User: What surface does this nanobody cover on its target, a flavodoxin-like domain-containing protein from Bacillota?

Target: MRVLIMHSGEGKIADLAQSLQRSFEKEGSRADLVSAAEGSTPISSAPYDLVCLLSSFSGLFKPKVPVEIDNILKRCTRLEGKKGAAFVPAKLGSTKALRLLMSLMERQGMIVDYFSTLSSPADAQSAAQRLASTAR

Starting nanobody: QVQLQESGGGLVQPGGSLRLSCAASGSIFDIESSGWYRQTPGNQRELVATINFDGIIIYADSLKGRFTISRENAENTVYLQMNSLKPEDTAIYYCKYLLLPDGEVSMGYWGQGTQVTVSS

Expert: It covers the target helix bearing R99, S103, E106 and R107, and the neighboring strand around F115. CDR2 lies against the helix, and CDR3 follows the strand. All structures and affinities here are predicted, not measured. Numbering is sequential along each chain. Each design makes swaps in the binder and is compared with the template, the best design so far.

User: What does D54E do in CDR2?

Expert: D54 forms a salt bridge with target R107. Predicted affinity decreases. Glutamate keeps the bridge and hydrogen-bonds to target S103, but binder I56 and I58 lose some helix contact, perhaps displaced by the longer chain.

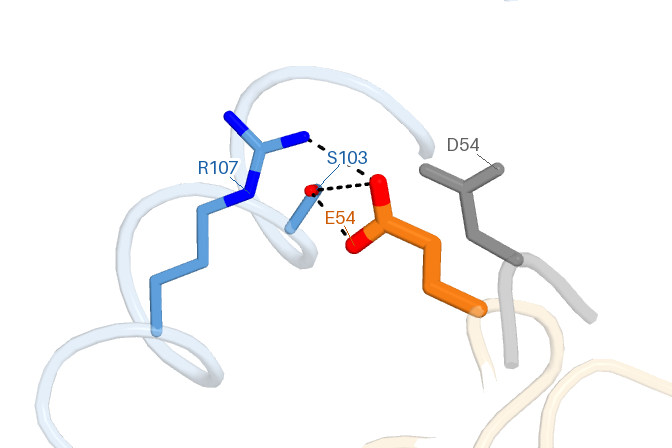
D54E beside target S103 and R107, with the old side chain gray, the new one orange and target residues blue. Dashes in these pictures mark polar contacts in a single prediction; the text counts only contacts that most of the models share.

User: And I56M?

Expert: I56 rests against target S103, E106 and R107. Predicted affinity decreases sharply. No reliable binding arrangement emerges, so any preference for a branched side chain is conjecture.

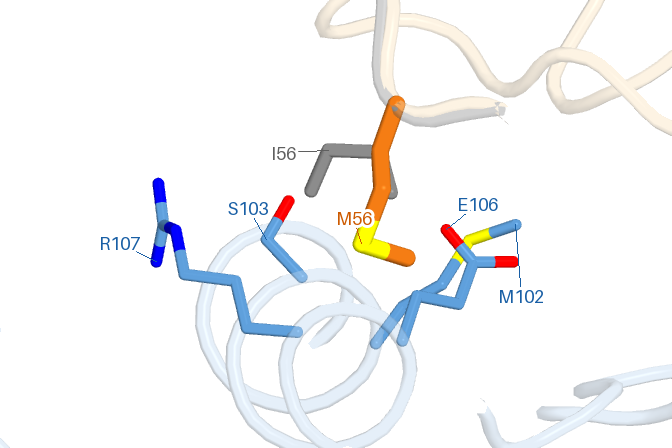
I56M overlaid on the earlier pose, with target M102, S103, E106 and R107.

User: What about N52I+F53G?

Expert: N52 hydrogen-bonds to target E106, and F53 leans on target R99. Predicted affinity increases, and this becomes the template. The binder shifts: I52 nestles against target R99, M102 and S103, while G53 only grazes R99. Binder S33 reaches target M102, framework Y37 switches its hydrogen bond from target D113 to E106, and binder D54 loses its bridge. Nonpolar contact and extra room plausibly help, but neither swap can be credited alone.

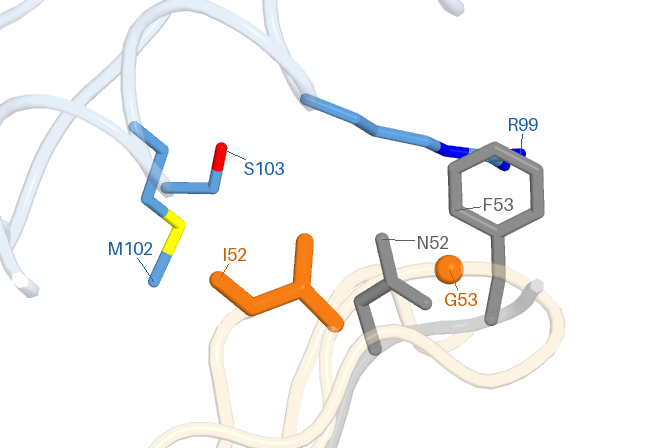
N52I+F53G, the old binder overlaid on the new pose, with target R99, M102 and S103.

User: How does I52F compare?

Expert: I52 sits against target R99, M102 and S103. There is a large decrease in predicted affinity. The complex cannot be modelled reliably; the ring may be too bulky.

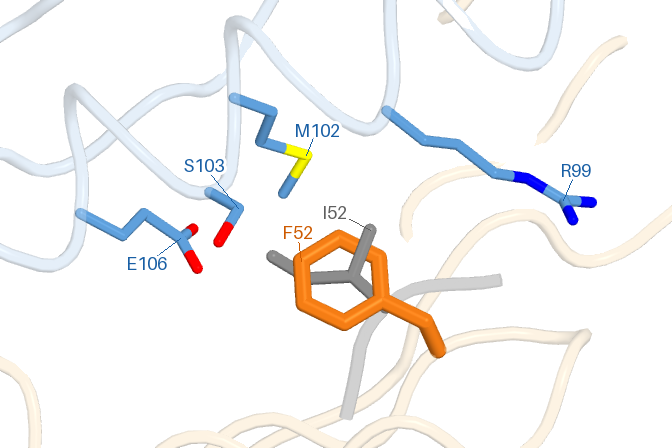
I52F with target R99, M102, S103 and E106.

User: What happens with I56V+S106I?

Expert: I56 touches target S103; S106 in CDR3 touches target F115 and pairs with its backbone. Predicted affinity decreases. V56 merely brushes target R107, I106 keeps the F115 contacts, and binder V105 leaves target S116. Either reduced reach or added bulk could be responsible.

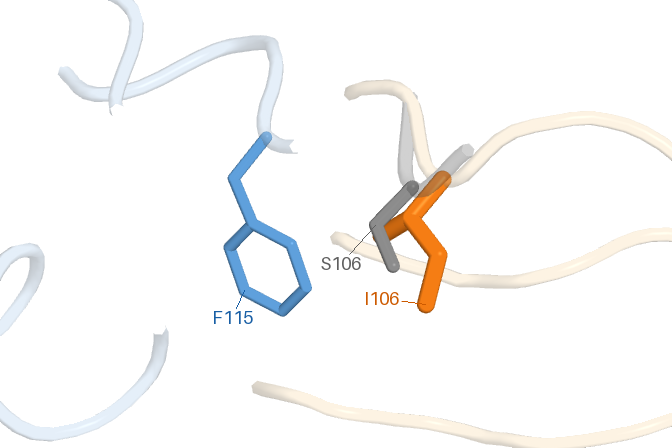
S106I beside target F115.

User: And L98F in CDR3?

Expert: L98 lies between helix and strand, contacting target M102, D113 and F115. Predicted affinity decreases greatly. The ring adds target Y114, but binder S33 and I56 lose their helix contacts, suggesting it wedges the partners apart.

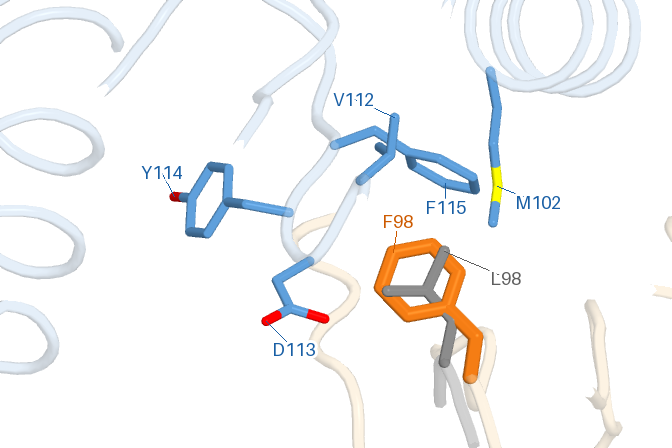
L98F with target M102, D113, Y114 and F115.

User: What does E104L do?

Expert: E104 skims target F115, S116 and T117. Predicted affinity is essentially unchanged, so the template stays. Leucine only grazes target S116, probably too peripheral to matter.

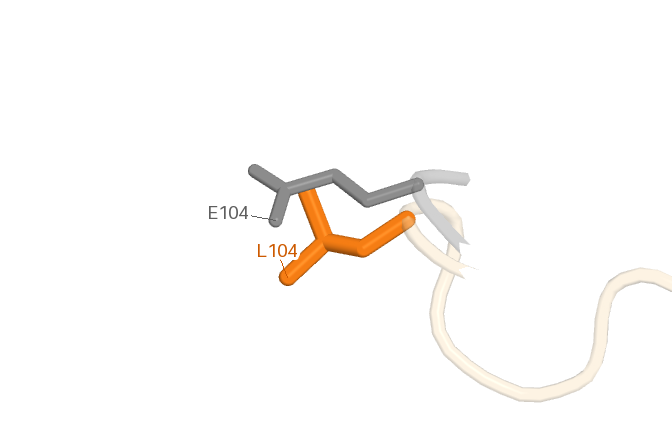
E104L, with no target residue close enough to draw.

User: And D54E+K96A?

Expert: D54 now hardly reaches target R99. Binder K96, in CDR3, forms salt bridges with target E106 and D113 and hydrogen-bonds to the V112 backbone. Predicted affinity decreases steeply, and no dependable pose remains. Losing the charge between those acids is a likely cause, though D54E was also unfavorable earlier.

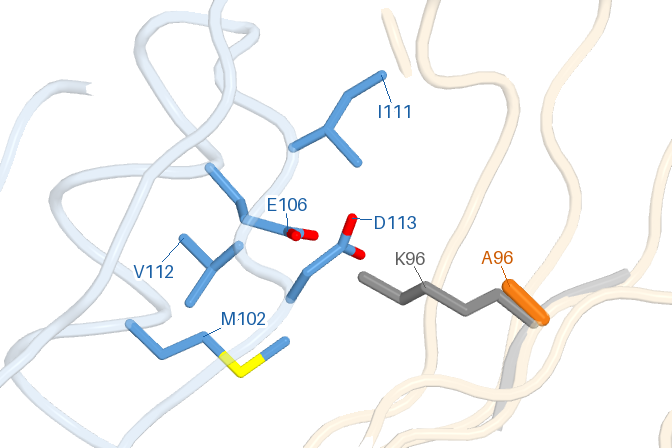
K96A overlaid on the earlier pose, with target E106, V112 and D113.

User: What about S33G in CDR1?

Expert: S33 touches target M102. The swap decreases predicted affinity. Glycine holds no lasting contact, suggesting that M102 benefits from a side chain here.

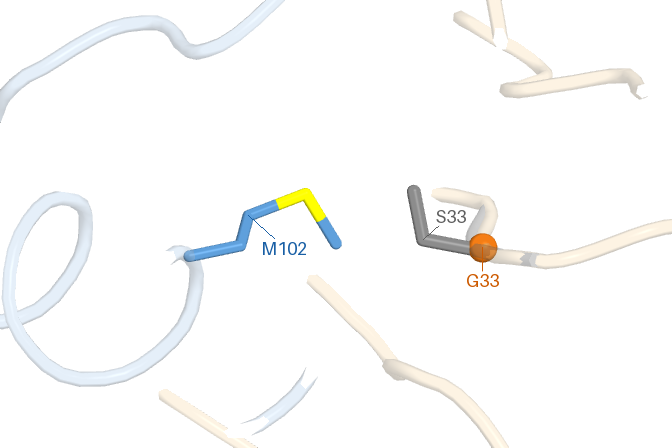
S33G beside target M102.

User: And S33P?

Expert: With that same serine against target M102 replaced, predicted affinity holds about level, and the template stays. Proline keeps M102 and adds target F115, which binder E32 loses. New polar contacts appear elsewhere, so gains and losses may cancel.

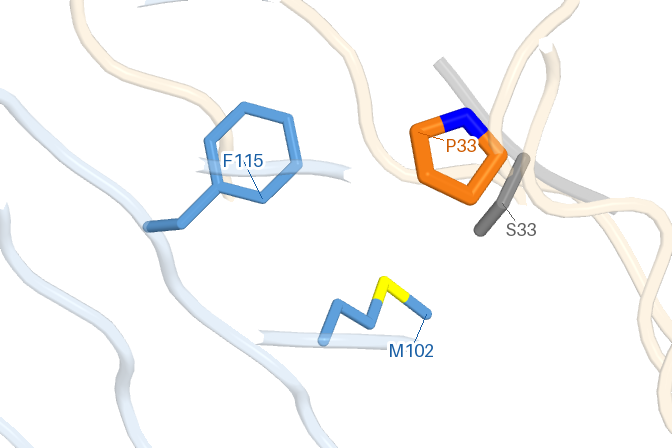
S33P with target M102 and F115.

User: How does I58F fare in CDR2?

Expert: I58 spans target S103, E106 and R107. Predicted affinity decreases markedly. The ring keeps E106 and R107 but loses S103, while binder S33 and I56 leave the helix and Y37 loses its hydrogen bond. Its shape seems to disturb the fit.

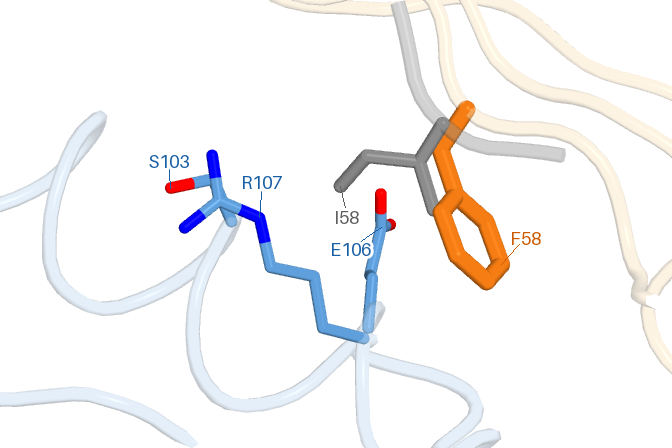
I58F with target S103, E106 and R107.

User: And I58D?

Expert: This replaces the same isoleucine across target S103, E106 and R107. The decrease in predicted affinity is large. Aspartate only skims S103 and R107, probably offering too little nonpolar surface and an unwelcome charge near E106.

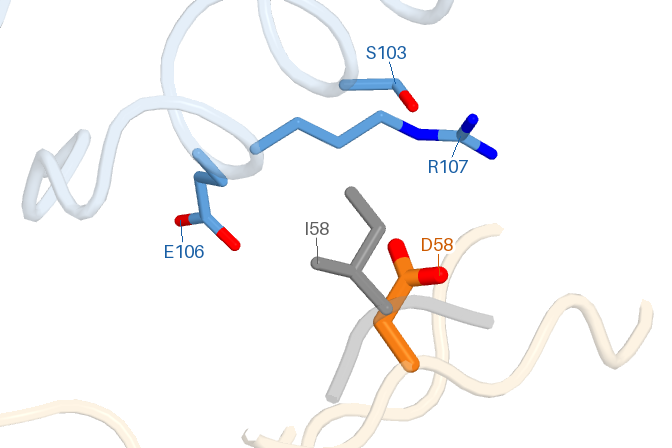
I58D with target S103, E106 and R107.

User: What does S106A do?

Expert: S106 contacts target F115 and pairs with its backbone. Predicted affinity increases, making this the template. Alanine keeps both interactions, and binder I56 loses target S103, so the contacts don't explain the gain. A small nonpolar group may suit the ring.

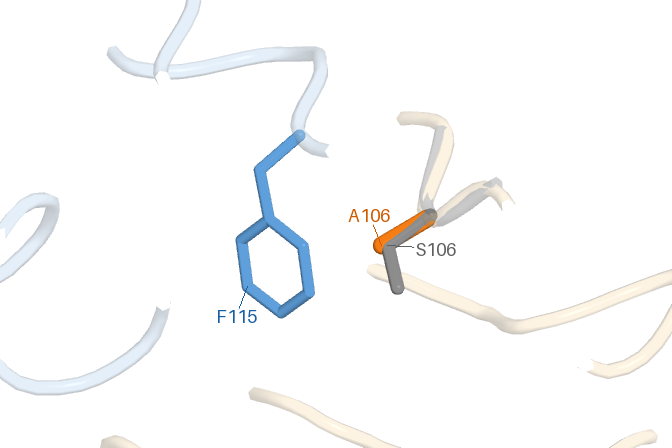
S106A beside target F115.

User: What about T50Q+D102S?

Expert: T50 in CDR2 brushes target E106; D102 in CDR3 forms a salt bridge with target R130. Predicted affinity decreases. Q50 hydrogen-bonds to E106, but S102 has no stable partner, and framework E46 nears the like-charged target E80. The lost bridge may outweigh the new bond, though the swaps aren't separated.

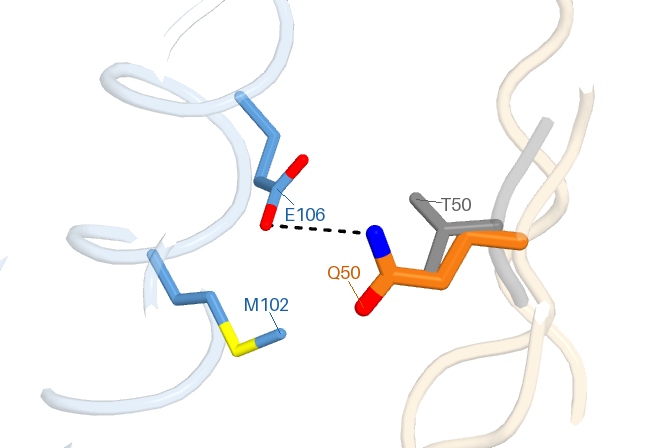
T50Q with target M102 and E106.

User: And P101I in CDR3?

Expert: P101 has no persistent target contact. Predicted affinity increases, and the swap joins the template. Isoleucine only grazes target R130, but binder E104 now hydrogen-bonds to target S94 and rests on T117, and binder I56 regains target S103. Removing proline may let the loop settle.

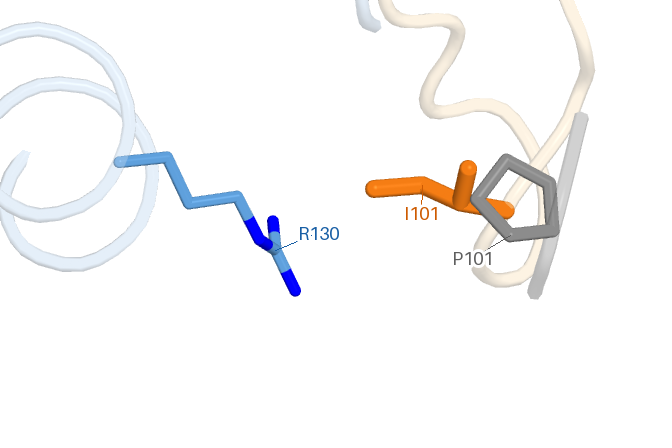
P101I near target R130.

User: What happens with K96Y+V105Y?

Expert: Binder K96 bridges target E106 and D113 and bonds to the V112 backbone; V105 lies against target Y114, S116 and R130. Together the swaps decrease predicted affinity. Y96 keeps the backbone bond and touches D113 but forms no salt bridges, Y105 loses S116, and framework contacts rearrange. Lost charge and added bulk could both contribute.

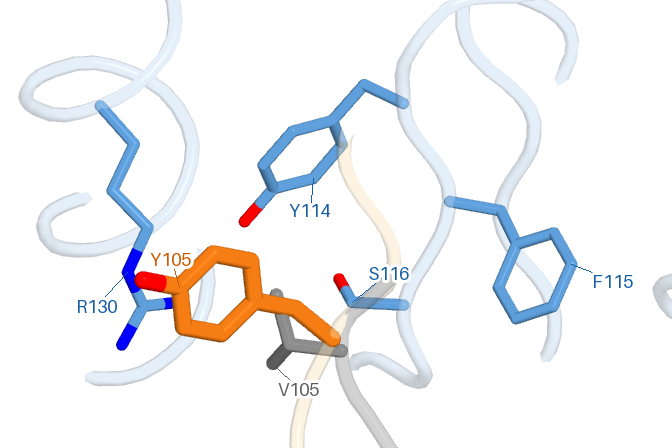
V105Y with target Y114, F115, S116 and R130.

User: And G108H?

Expert: G108 in CDR3 pairs backbone to backbone with target D113. Predicted affinity decreases. Histidine keeps the pairing, adds a hydrogen bond to that backbone and touches target D113 and T134. Framework W110 loses D113, however, so crowding may offset these additions.

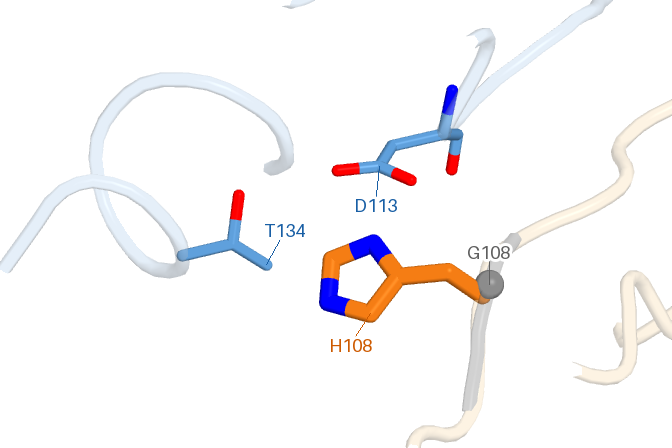
G108H with target D113 and T134.

User: What about I52L+I101V?

Expert: I52 contacts target R99, M102 and S103, while I101 brushes target R130. A decrease in predicted affinity follows. V101 still grazes R130, but L52 loses R99, and binder S33 and I56 leave the helix. Leucine's different branching is a plausible cause, though it isn't isolated.

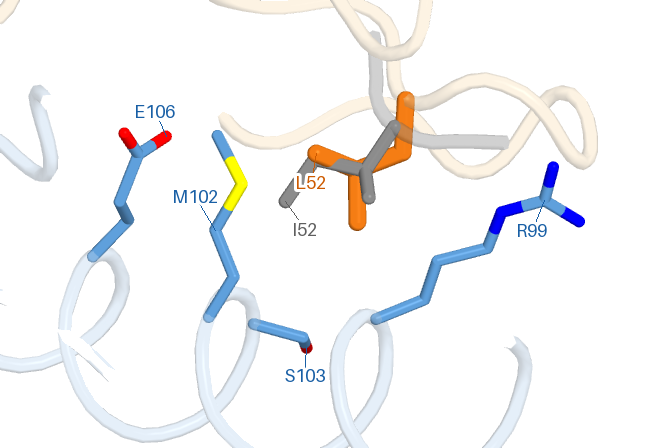
I52L with target R99, M102, S103 and E106.

User: Which design is best overall?

Expert: The one carrying N52I+F53G+P101I+S106A. Its predicted affinity increases greatly over the start, and its interface is modelled with confidence.

Final nanobody: QVQLQESGGGLVQPGGSLRLSCAASGSIFDIESSGWYRQTPGNQRELVATIIGDGIIIYADSLKGRFTISRENAENTVYLQMNSLKPEDTAIYYCKYLLLIDGEVAMGYWGQGTQVTVSS

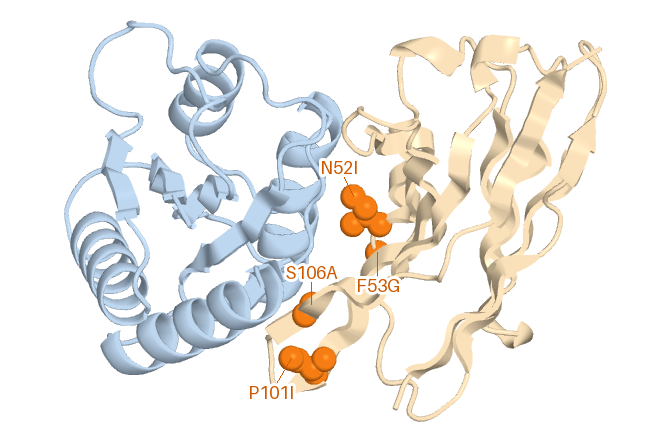
The final complex, target pale blue and binder pale orange, with side chains that differ from the start as orange spheres.

User: What does this target want from a binder?

Expert: Against its helix, the predictions favor branched nonpolar side chains: isoleucine at binder 52, 56 and 58, with G53 alongside and serine or proline at 33 to reach target M102. Binder L98 fits between helix and strand.

Along the strand, they favor backbone pairing with target F115 and D113 through small residues, binder A106 and G108, with V105 against target Y114 and isoleucine rather than proline at binder 101.

The favored design also matches charges: binder K96 with target E106 and D113, binder E32 with target R99, and binder D102 with target R130. Framework Y37, R45 and W110 cover target I111.

The predictions argue against phenylalanine at binder 52, 58 or 98, methionine at 56, aspartate at 58 and glycine at 33, and probably against removing the charge at 96. An extra contact tends not to pay when neighboring residues lose theirs.